A phenylalanine near the C-terminus of the target, an S100 protein from teleost fish, stands at the end of a helix rich in nonpolar side chains. A helical minibinder of 93 residues starts out wrapped around its ring. Nothing here has been tested at the bench: the structures and every effect on binding are computational predictions.

Target sequence: VTIIMSDMQKAIALVIETFRKYSGREGDPTTLTKAELKELLQNELGELVGKAPDKAAVDRIFSDLDSNQDNLVDFAEFGRMFICLTTMCHEFFNTKK

Starting binder: SKKALKDAFKDVYKVIDKYEKSTSDPEVKKDLKKAKKALKKAEKKVMKGGASGLVKSLVDIMRLLKKAMGDSEDYDEAAKDLILIALLVFLPN

Here is the predicted structure of the unmutated complex.
């Protein structure tokens, strides 16, 4: 019997898988370093944050990540950021219909 | 950092002010004035370290800017700056 995942279940799995893809690179797979978070943002959300790659806003994001290298990011912290970004993008996508 | 946040807010004000100078429509000017007032309130809260209700405030501002600016390049720029503000506030420390 094939288990059919809903689109929502697939989305949850993809978010978890994406976090693990970057957190599994160094040591503890349950947290991201700031360097791993930076790589995640660049590779997975680059179009959101990098539409104008020379834009000062993009430089500010990466500067903030570089300046706070000591703190580890657990999945709950990542999830909070993700939901805030998703809410903003949802509103922006509404305006483009 | 607080510098980056100030710069991101400044970028939104800059787009609003530029668009406001380019229109004579009183309803557009009214909506832009509402947006600036809401943006100033959000900035004040963020600079004090507050984040409560910020996403709702930024969404409300985006809606006002869409109403005023339509589907324009200026609206797209301002909306992306609002998304950046949200990212900067909620970026894990």
């Amino acid at each position: 019997v094939t288990i059919i995942m809903s689109d929502m279940q697939k989305a949850i799995a993809l978010v978890i898988e994406t976090f693990r893809k970057y957190s599994g690179r160094e040591g503890d797979p349950t947290t991201l370093t700031k360097a791993e978070l930076k790589e995640l943002l660049q590779n997975e959300l680059g179009e959101l944050v990098g539409k104008a790659p020379d834009k000062a806003a993009v430089d500010r994001i990466f500067s903030d990540l570089d300046s706070n290298q000591d703190n580890l990011v657990d999945f709950a912290e990542f999830g909070r950021m993700f939901i805030c970004l998703t809410t903003m993008c949802h509103e922006f996508f509404n305006t483009k219909k | 950092s607080k510098k980056a946040l100030k710069d991101a807010f400044k970028d939104v004000y800059k787009v609003i002010d530029k668009y406001e100078k380019s229109t004579s429509d009183p309803e557009v000017k009214k909506d832009l004035k509402k947006a600036k007032k809401a943006l100033k309130k959000a900035e004040k809260k963020v600079m004090k370290g507050g984040a409560s209700g910020l996403v709702k405030s930024l969404v409300d501002i985006m809606r006002l800017l869409k109403k005023a600016m339509g589907d324009s390049e200026d609206y797209d720029e301002a909306a992306k700056d609002l998304i950046l503000i949200a990212l900067l506030v909620f970026l894990p420390n």

That phenylalanine is target F92. The binder's third and fourth helices cover it along with target M88 and C84, while the binder's C-terminal loop reaches toward target K34 and L37. Each trial mutates the current lead, initially the starting binder.

The first trial, A79→D, replaces a fourth-helix alanine that rests against target F92. The modelled interface deteriorates sharply, and no reliable pose emerges. A carboxylate pressed against an aromatic ring probably gives up its water with nothing to compensate.

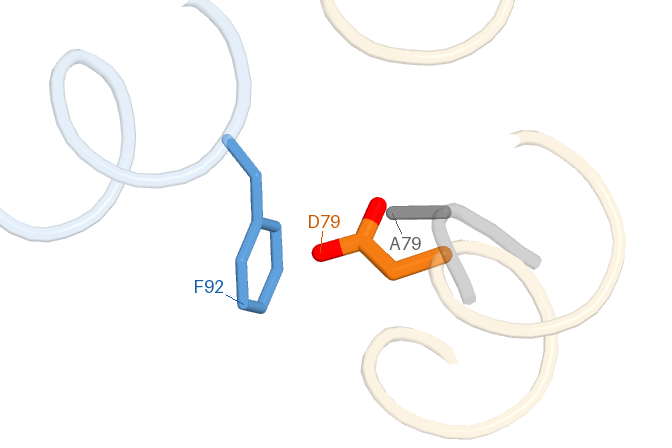
Binder A79→D beside target F92, with the old side chain gray, the new one orange and target residues blue. Only one of the repeated predictions is pictured each time, with dashes for its possible hydrogen bonds; only those that persist from model to model count as bonds in the text.

L84→V shortens a fourth-helix side chain lying on target I61. The modelled interface holds about level, and the mutation is not kept. Valine still meets I61 and adds target A57, while binder D7 loses its salt bridge to target R60. Either branched hydrocarbon seems acceptable here.

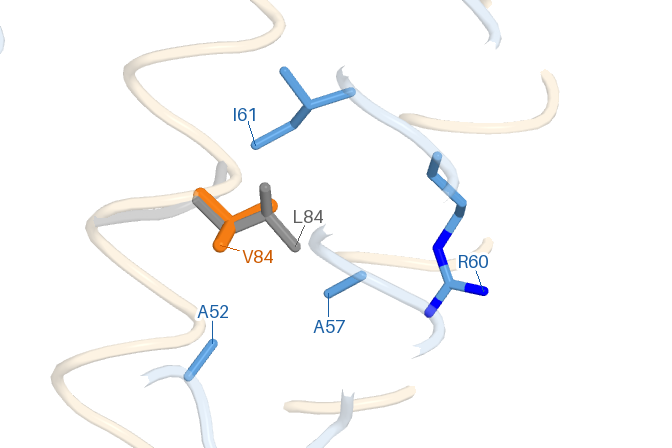
Binder L84→V with target A57, R60 and I61.

D81→R reverses a charge on the fourth helix, where the aspartate pairs with target K55. The modelled interface improves, and this becomes the current lead. Arginine hydrogen-bonds to the backbone of target V49, and binder L84 and L87 gain packing on target V49 and F62. Some contacts go, including those of the first helix with target R60, but the longer side chain may seat the fourth helix better.

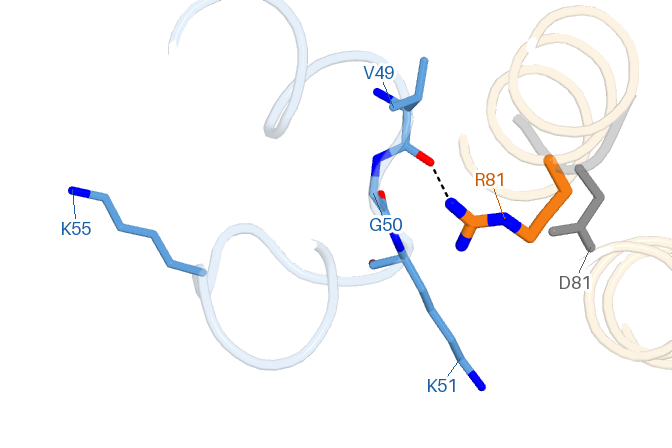
Binder D81→R with target V49, K51 and K55.

Next comes A79→Y/L88→V/P92→V. Binder A79 touches target F92, L88 on the same helix touches target F62, and P92 in the terminal loop lies among target L37, V73, E77 and M81. The modelled interface deteriorates, leaving the binder's placement uncertain. Crowding by tyrosine, the shorter reach of valine or a loop loosened without proline could each be responsible.

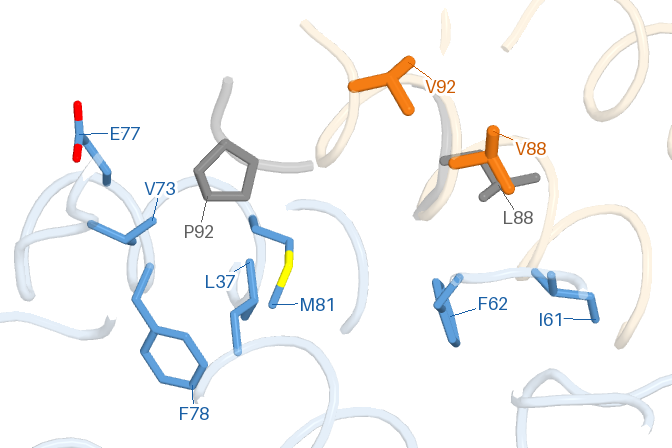
Binder L88→V and P92→V with target L37, F62, V73, E77 and M81.

F90→N exchanges the ring that covers target C84, at the end of the fourth helix, for a small amide. Made alone, it causes the modelled interface to deteriorate, with no dependable pose. The cysteine presumably suits a broad nonpolar cover better than a group that needs hydrogen-bond partners.

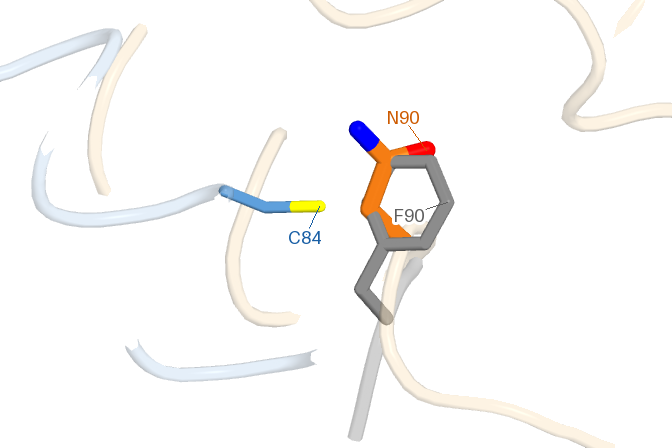
Binder F90→N beside target C84.

R63→I/L82→R alters a third-helix arginine that forms a salt bridge with target E91, and a fourth-helix leucine that only grazes target M88. The modelled interface deteriorates badly and the pose becomes uncertain. Losing the ion pair is one plausible cause, and bringing charge near the methionine is another.

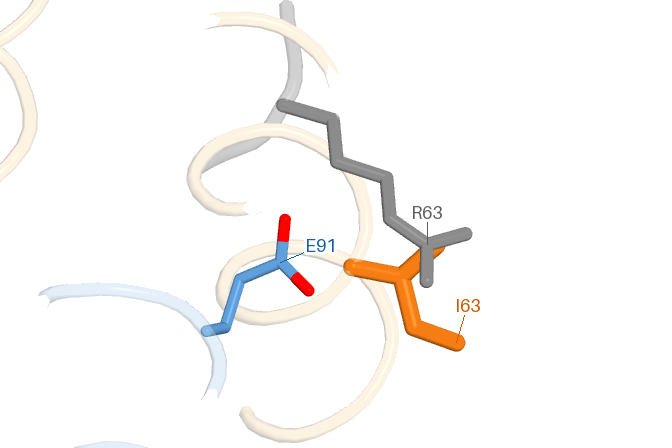
Binder R63→I beside target E91.

In L58→I/R81→Y/F90→K, the original residues contact target M88, the V49 backbone and C84, respectively. A large deterioration of the modelled interface follows, without a credible pose. Lysine at 90 repeats the exchange of a ring for a polar group, though its share of the damage cannot be separated from the others.

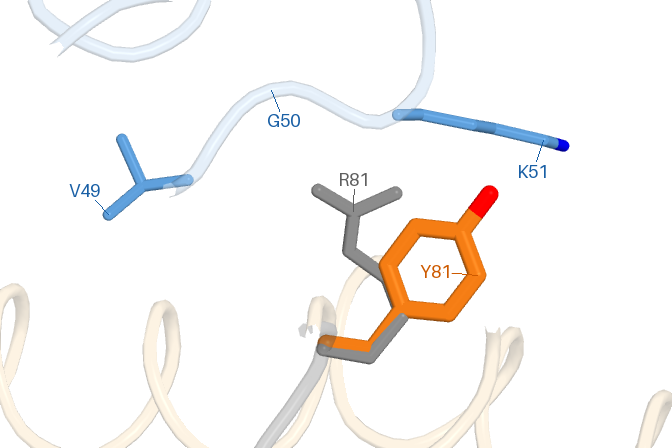
Binder R81→Y with target V49, G50 and K51.

D76→G/F90→L removes a fourth-helix aspartate that touches target F92 and pairs with target K96, and also shrinks the cover on C84. Again the modelled interface deteriorates steeply, and no pose can be trusted. Leucine stays nonpolar but may cover too little, while glycine both removes the salt bridge and tends to weaken helices.

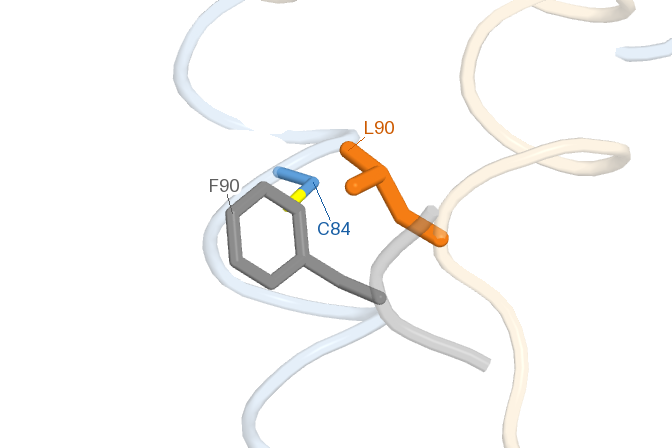
Binder F90→L beside target C84.

F90→Y/L91→A adds a hydroxyl to the ring on target C84 and trims a loop leucine that brushes target L37, L41, F62 and M81. The modelled interface deteriorates, with the docking left unresolved. The hydroxyl may fit poorly, or alanine may leave that nonpolar hollow empty.

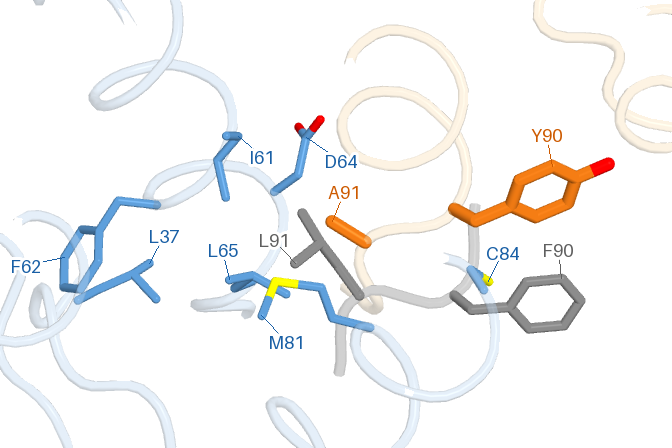
Binder F90→Y/L91→A with target L37, F62, M81 and C84.

V55→A takes two methyl groups from a third-helix residue set against target C84 and T87. The modelled interface deteriorates severely, and the binder finds no convincing position. So large an effect from one small mutation suggests that valine supplies close packing that alanine cannot reach.

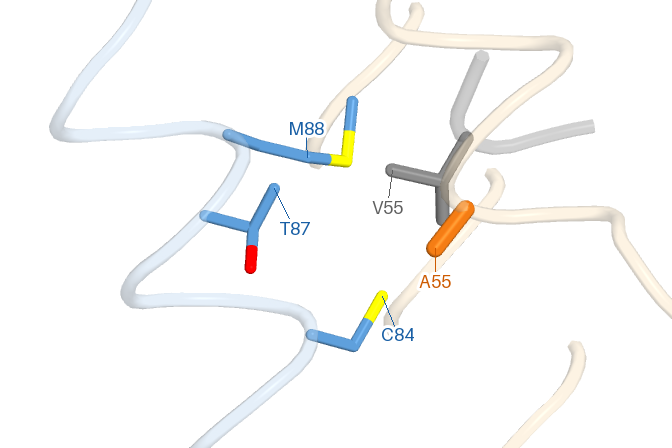
Binder V55→A with target C84, T87 and M88.

K2→S/D76→E changes a first-helix lysine in glancing contact with target D64 and lengthens the acid that meets target F92 and K96. The result is a strong deterioration of the modelled interface, with no settled pose. Since K2 contributes little contact and glutamate keeps the charge, the contacts offer no clear explanation.

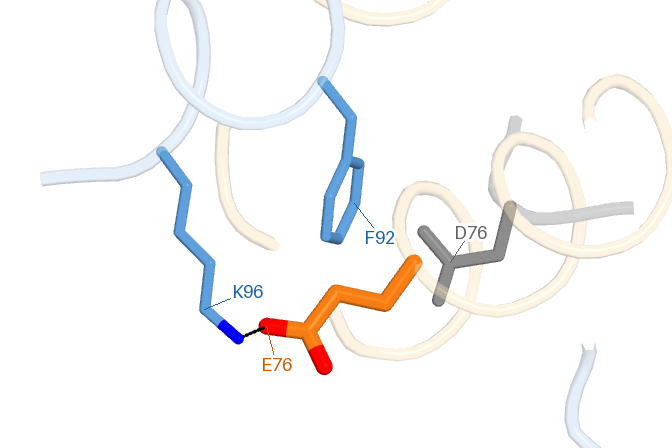
Binder D76→E with target F92 and K96.

D76→A/R81→L puts hydrocarbons in place of the partners of target K96 and the V49 backbone. The modelled interface deteriorates and its geometry is left in doubt. Neither new side chain can make the old polar interaction, so either loss could matter.

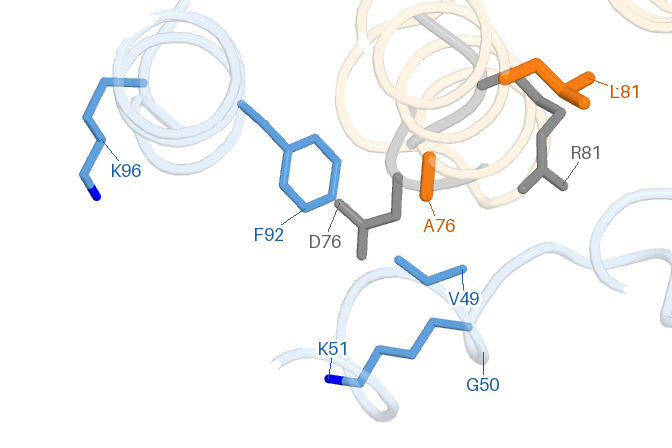
Binder D76→A/R81→L with target V49, F92 and K96.

D76→W/R81→E revisits the same contacts with a bulky ring and an acid. Here the modelled interface deteriorates greatly, again without a reliable pose. Glutamate cannot donate a hydrogen bond to a backbone carbonyl, and tryptophan cannot form a salt bridge. Because D76 is never mutated alone, its own importance remains unproven.

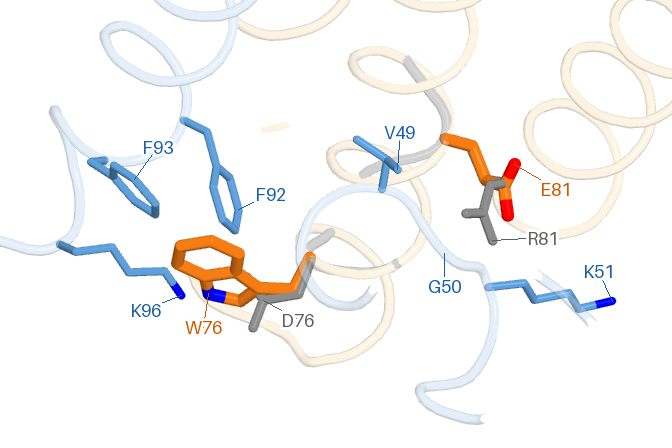
Binder D76→W/R81→E with target V49, K51, F92 and K96.

E77→I/K80→R changes two lightly engaged fourth-helix residues: the glutamate skims target K51, and the lysine skims target L48 and F92. The modelled interface improves greatly, and both mutations enter the current lead. Binder I77 packs against target D54. Binder R80 hydrogen-bonds to the backbone of target L48 and lies against V49, K51 and F92, despite the like charge of K51. Elsewhere, binder K3 pairs with target D64 and binder R81 lets go of the V49 backbone. Firmer packing at both mutated positions probably explains the gain, although neither is tested separately.

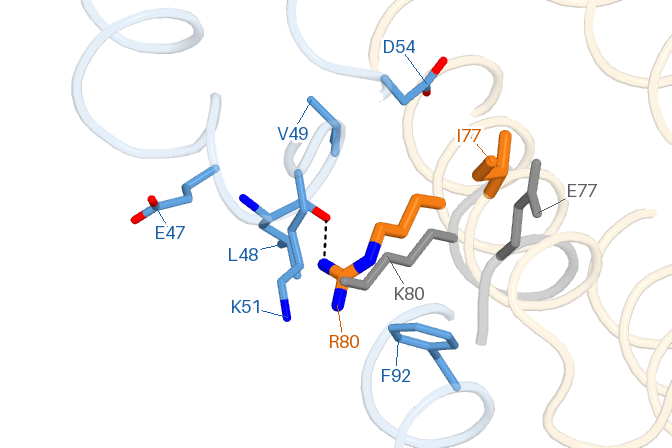
Binder E77→I/K80→R with target L48, V49, K51, D54 and F92.

I77→R offers a positive charge where the isoleucine rests on target D54. The modelled interface deteriorates. Arginine makes no lasting contact with the target, which suggests that a flexible chain stays in solvent where the compact one packs. A nearby opposite charge does not guarantee a salt bridge.

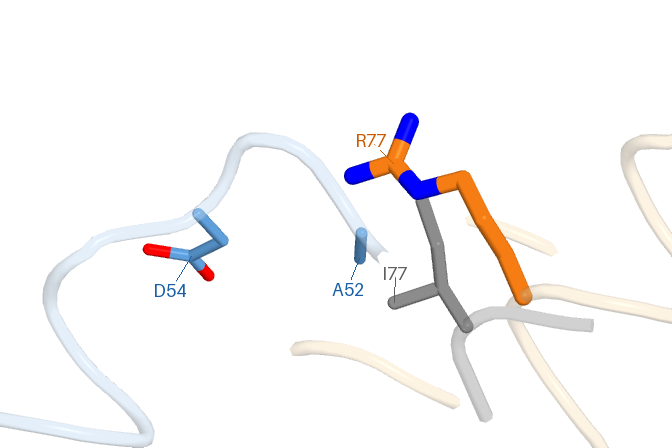
Binder I77→R with target A52 and D54.

D11→G/M62→T/L87→R spans three helices. Binder D11 lightly touches target R60 and I61, M62 lies on target E91 and F92, and L87 sits among target L45, M81 and L85. The modelled interface deteriorates drastically, with no trustworthy pose. Burying arginine in a nonpolar pocket is a likely cost, though threonine's short reach and a helical glycine may add to it.

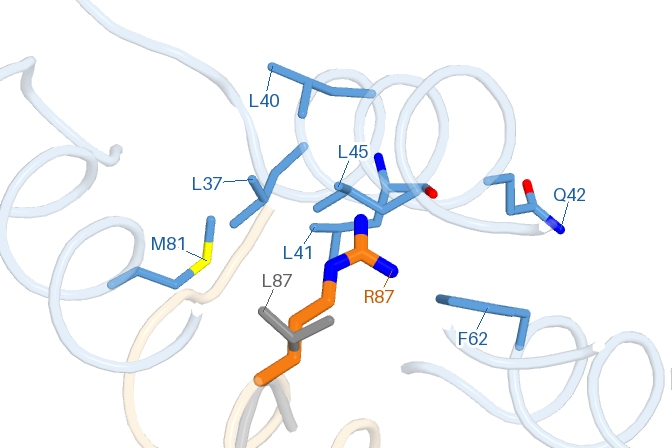
Binder L87→R with target L41, L45, F62 and M81.

In I77→M/L84→G/L91→I, binder I77 starts on target D54, L84 on target V49, I61 and F62, and L91 on target L37, L41 and L65. The modelled interface deteriorates heavily. Methionine only brushes target P53, glycine scarcely reaches I61, and isoleucine keeps just L65. Binder R80 also loses its backbone hydrogen bond. Thinner packing at all the mutated sites is the probable cause.

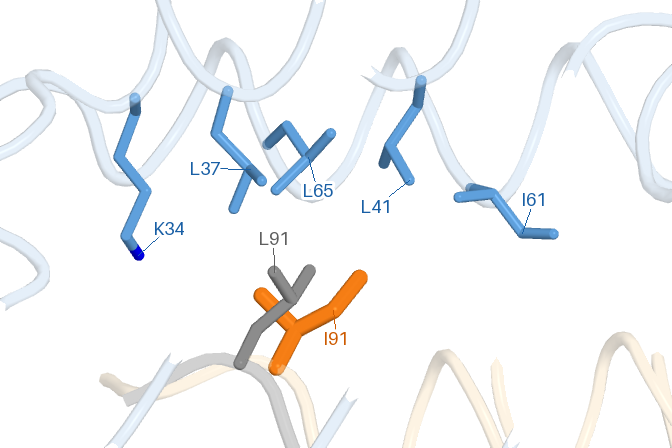
Binder L91→I with target L37, L41 and L65.

L91→F places a ring where the loop leucine meets target L37, L41 and L65. With this mutation the modelled interface improves, and it is carried forward. Phenylalanine gives up L41 but retains L37 and L65 and extends to target K34 and K38. Its flat face seems to suit a hollow lined by leucines and the hydrocarbon stems of lysines.

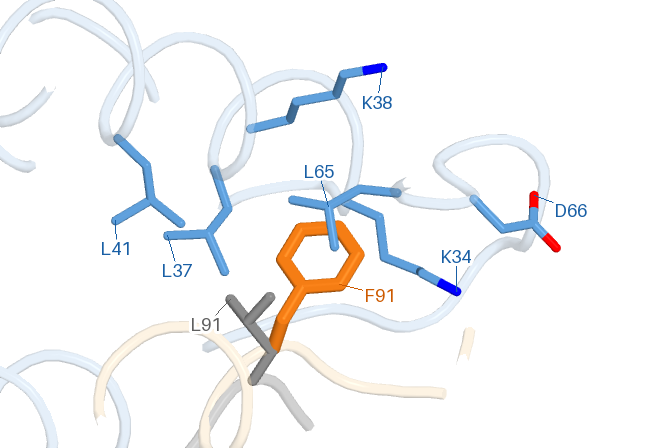
Binder L91→F with target K34, L37, K38, L41 and L65.

K66→R/L87→A/F91→Y alters a third-helix lysine bonded to the backbone of target T95, the leucine among target L45, M81 and L85, and the newly placed ring. The modelled interface improves, and all three mutations are kept. Binder R66 bonds to the backbone of target N94, and A87 retains contact with L85. Y91 preserves the ring's packing while adding hydrogen bonds to the backbones of target K34 and D66. Those bonds are an attractive explanation, but the trial does not isolate them.

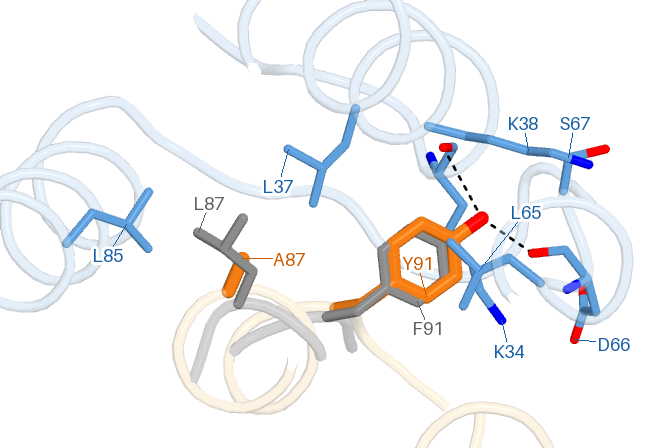
Binder L87→A/F91→Y with target K34, L37, K38, L65, D66 and L85.

This last lead is the best design overall, with a confidently modelled interface predicted to be far better than the starting one. It carries K66→R/E77→I/K80→R/D81→R/L87→A/L91→Y, and its R81 now forms a salt bridge with target D54.

Final binder: SKKALKDAFKDVYKVIDKYEKSTSDPEVKKDLKKAKKALKKAEKKVMKGGASGLVKSLVDIMRLLRKAMGDSEDYDIAARRLILIAALVFYPN

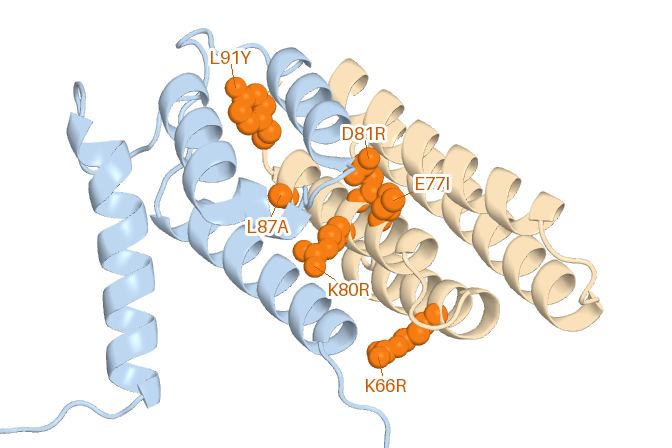
The final complex, with the target pale blue, the binder pale orange and side chains that differ from the start as orange spheres.

The predictions favor a close nonpolar fit over target C84, M88 and F92, supplied by binder V55, L58, M62, Y75, A79, I83 and F90. Single mutations argue most directly for valine's bulk at 55, an uncharged side chain at 79 and a nonpolar ring at 90. Target I61 accepts leucine or valine at binder 84, while position 87 can be as small as alanine in the final context. The hollow between target K34 and L65 favors an aromatic residue at 91, where tyrosine can also bond to backbone.

Around this core, the predictions favor arginines at binder 80 and 81, by the target's L48 backbone and D54, with a compact isoleucine at 77. Binder R63 keeps its salt bridge to target E91 in the final design. They disfavor charged or polar groups against the nonpolar core, trimming the snug valine at 55, and replacing established packing with a long charged chain merely because an opposite charge lies nearby.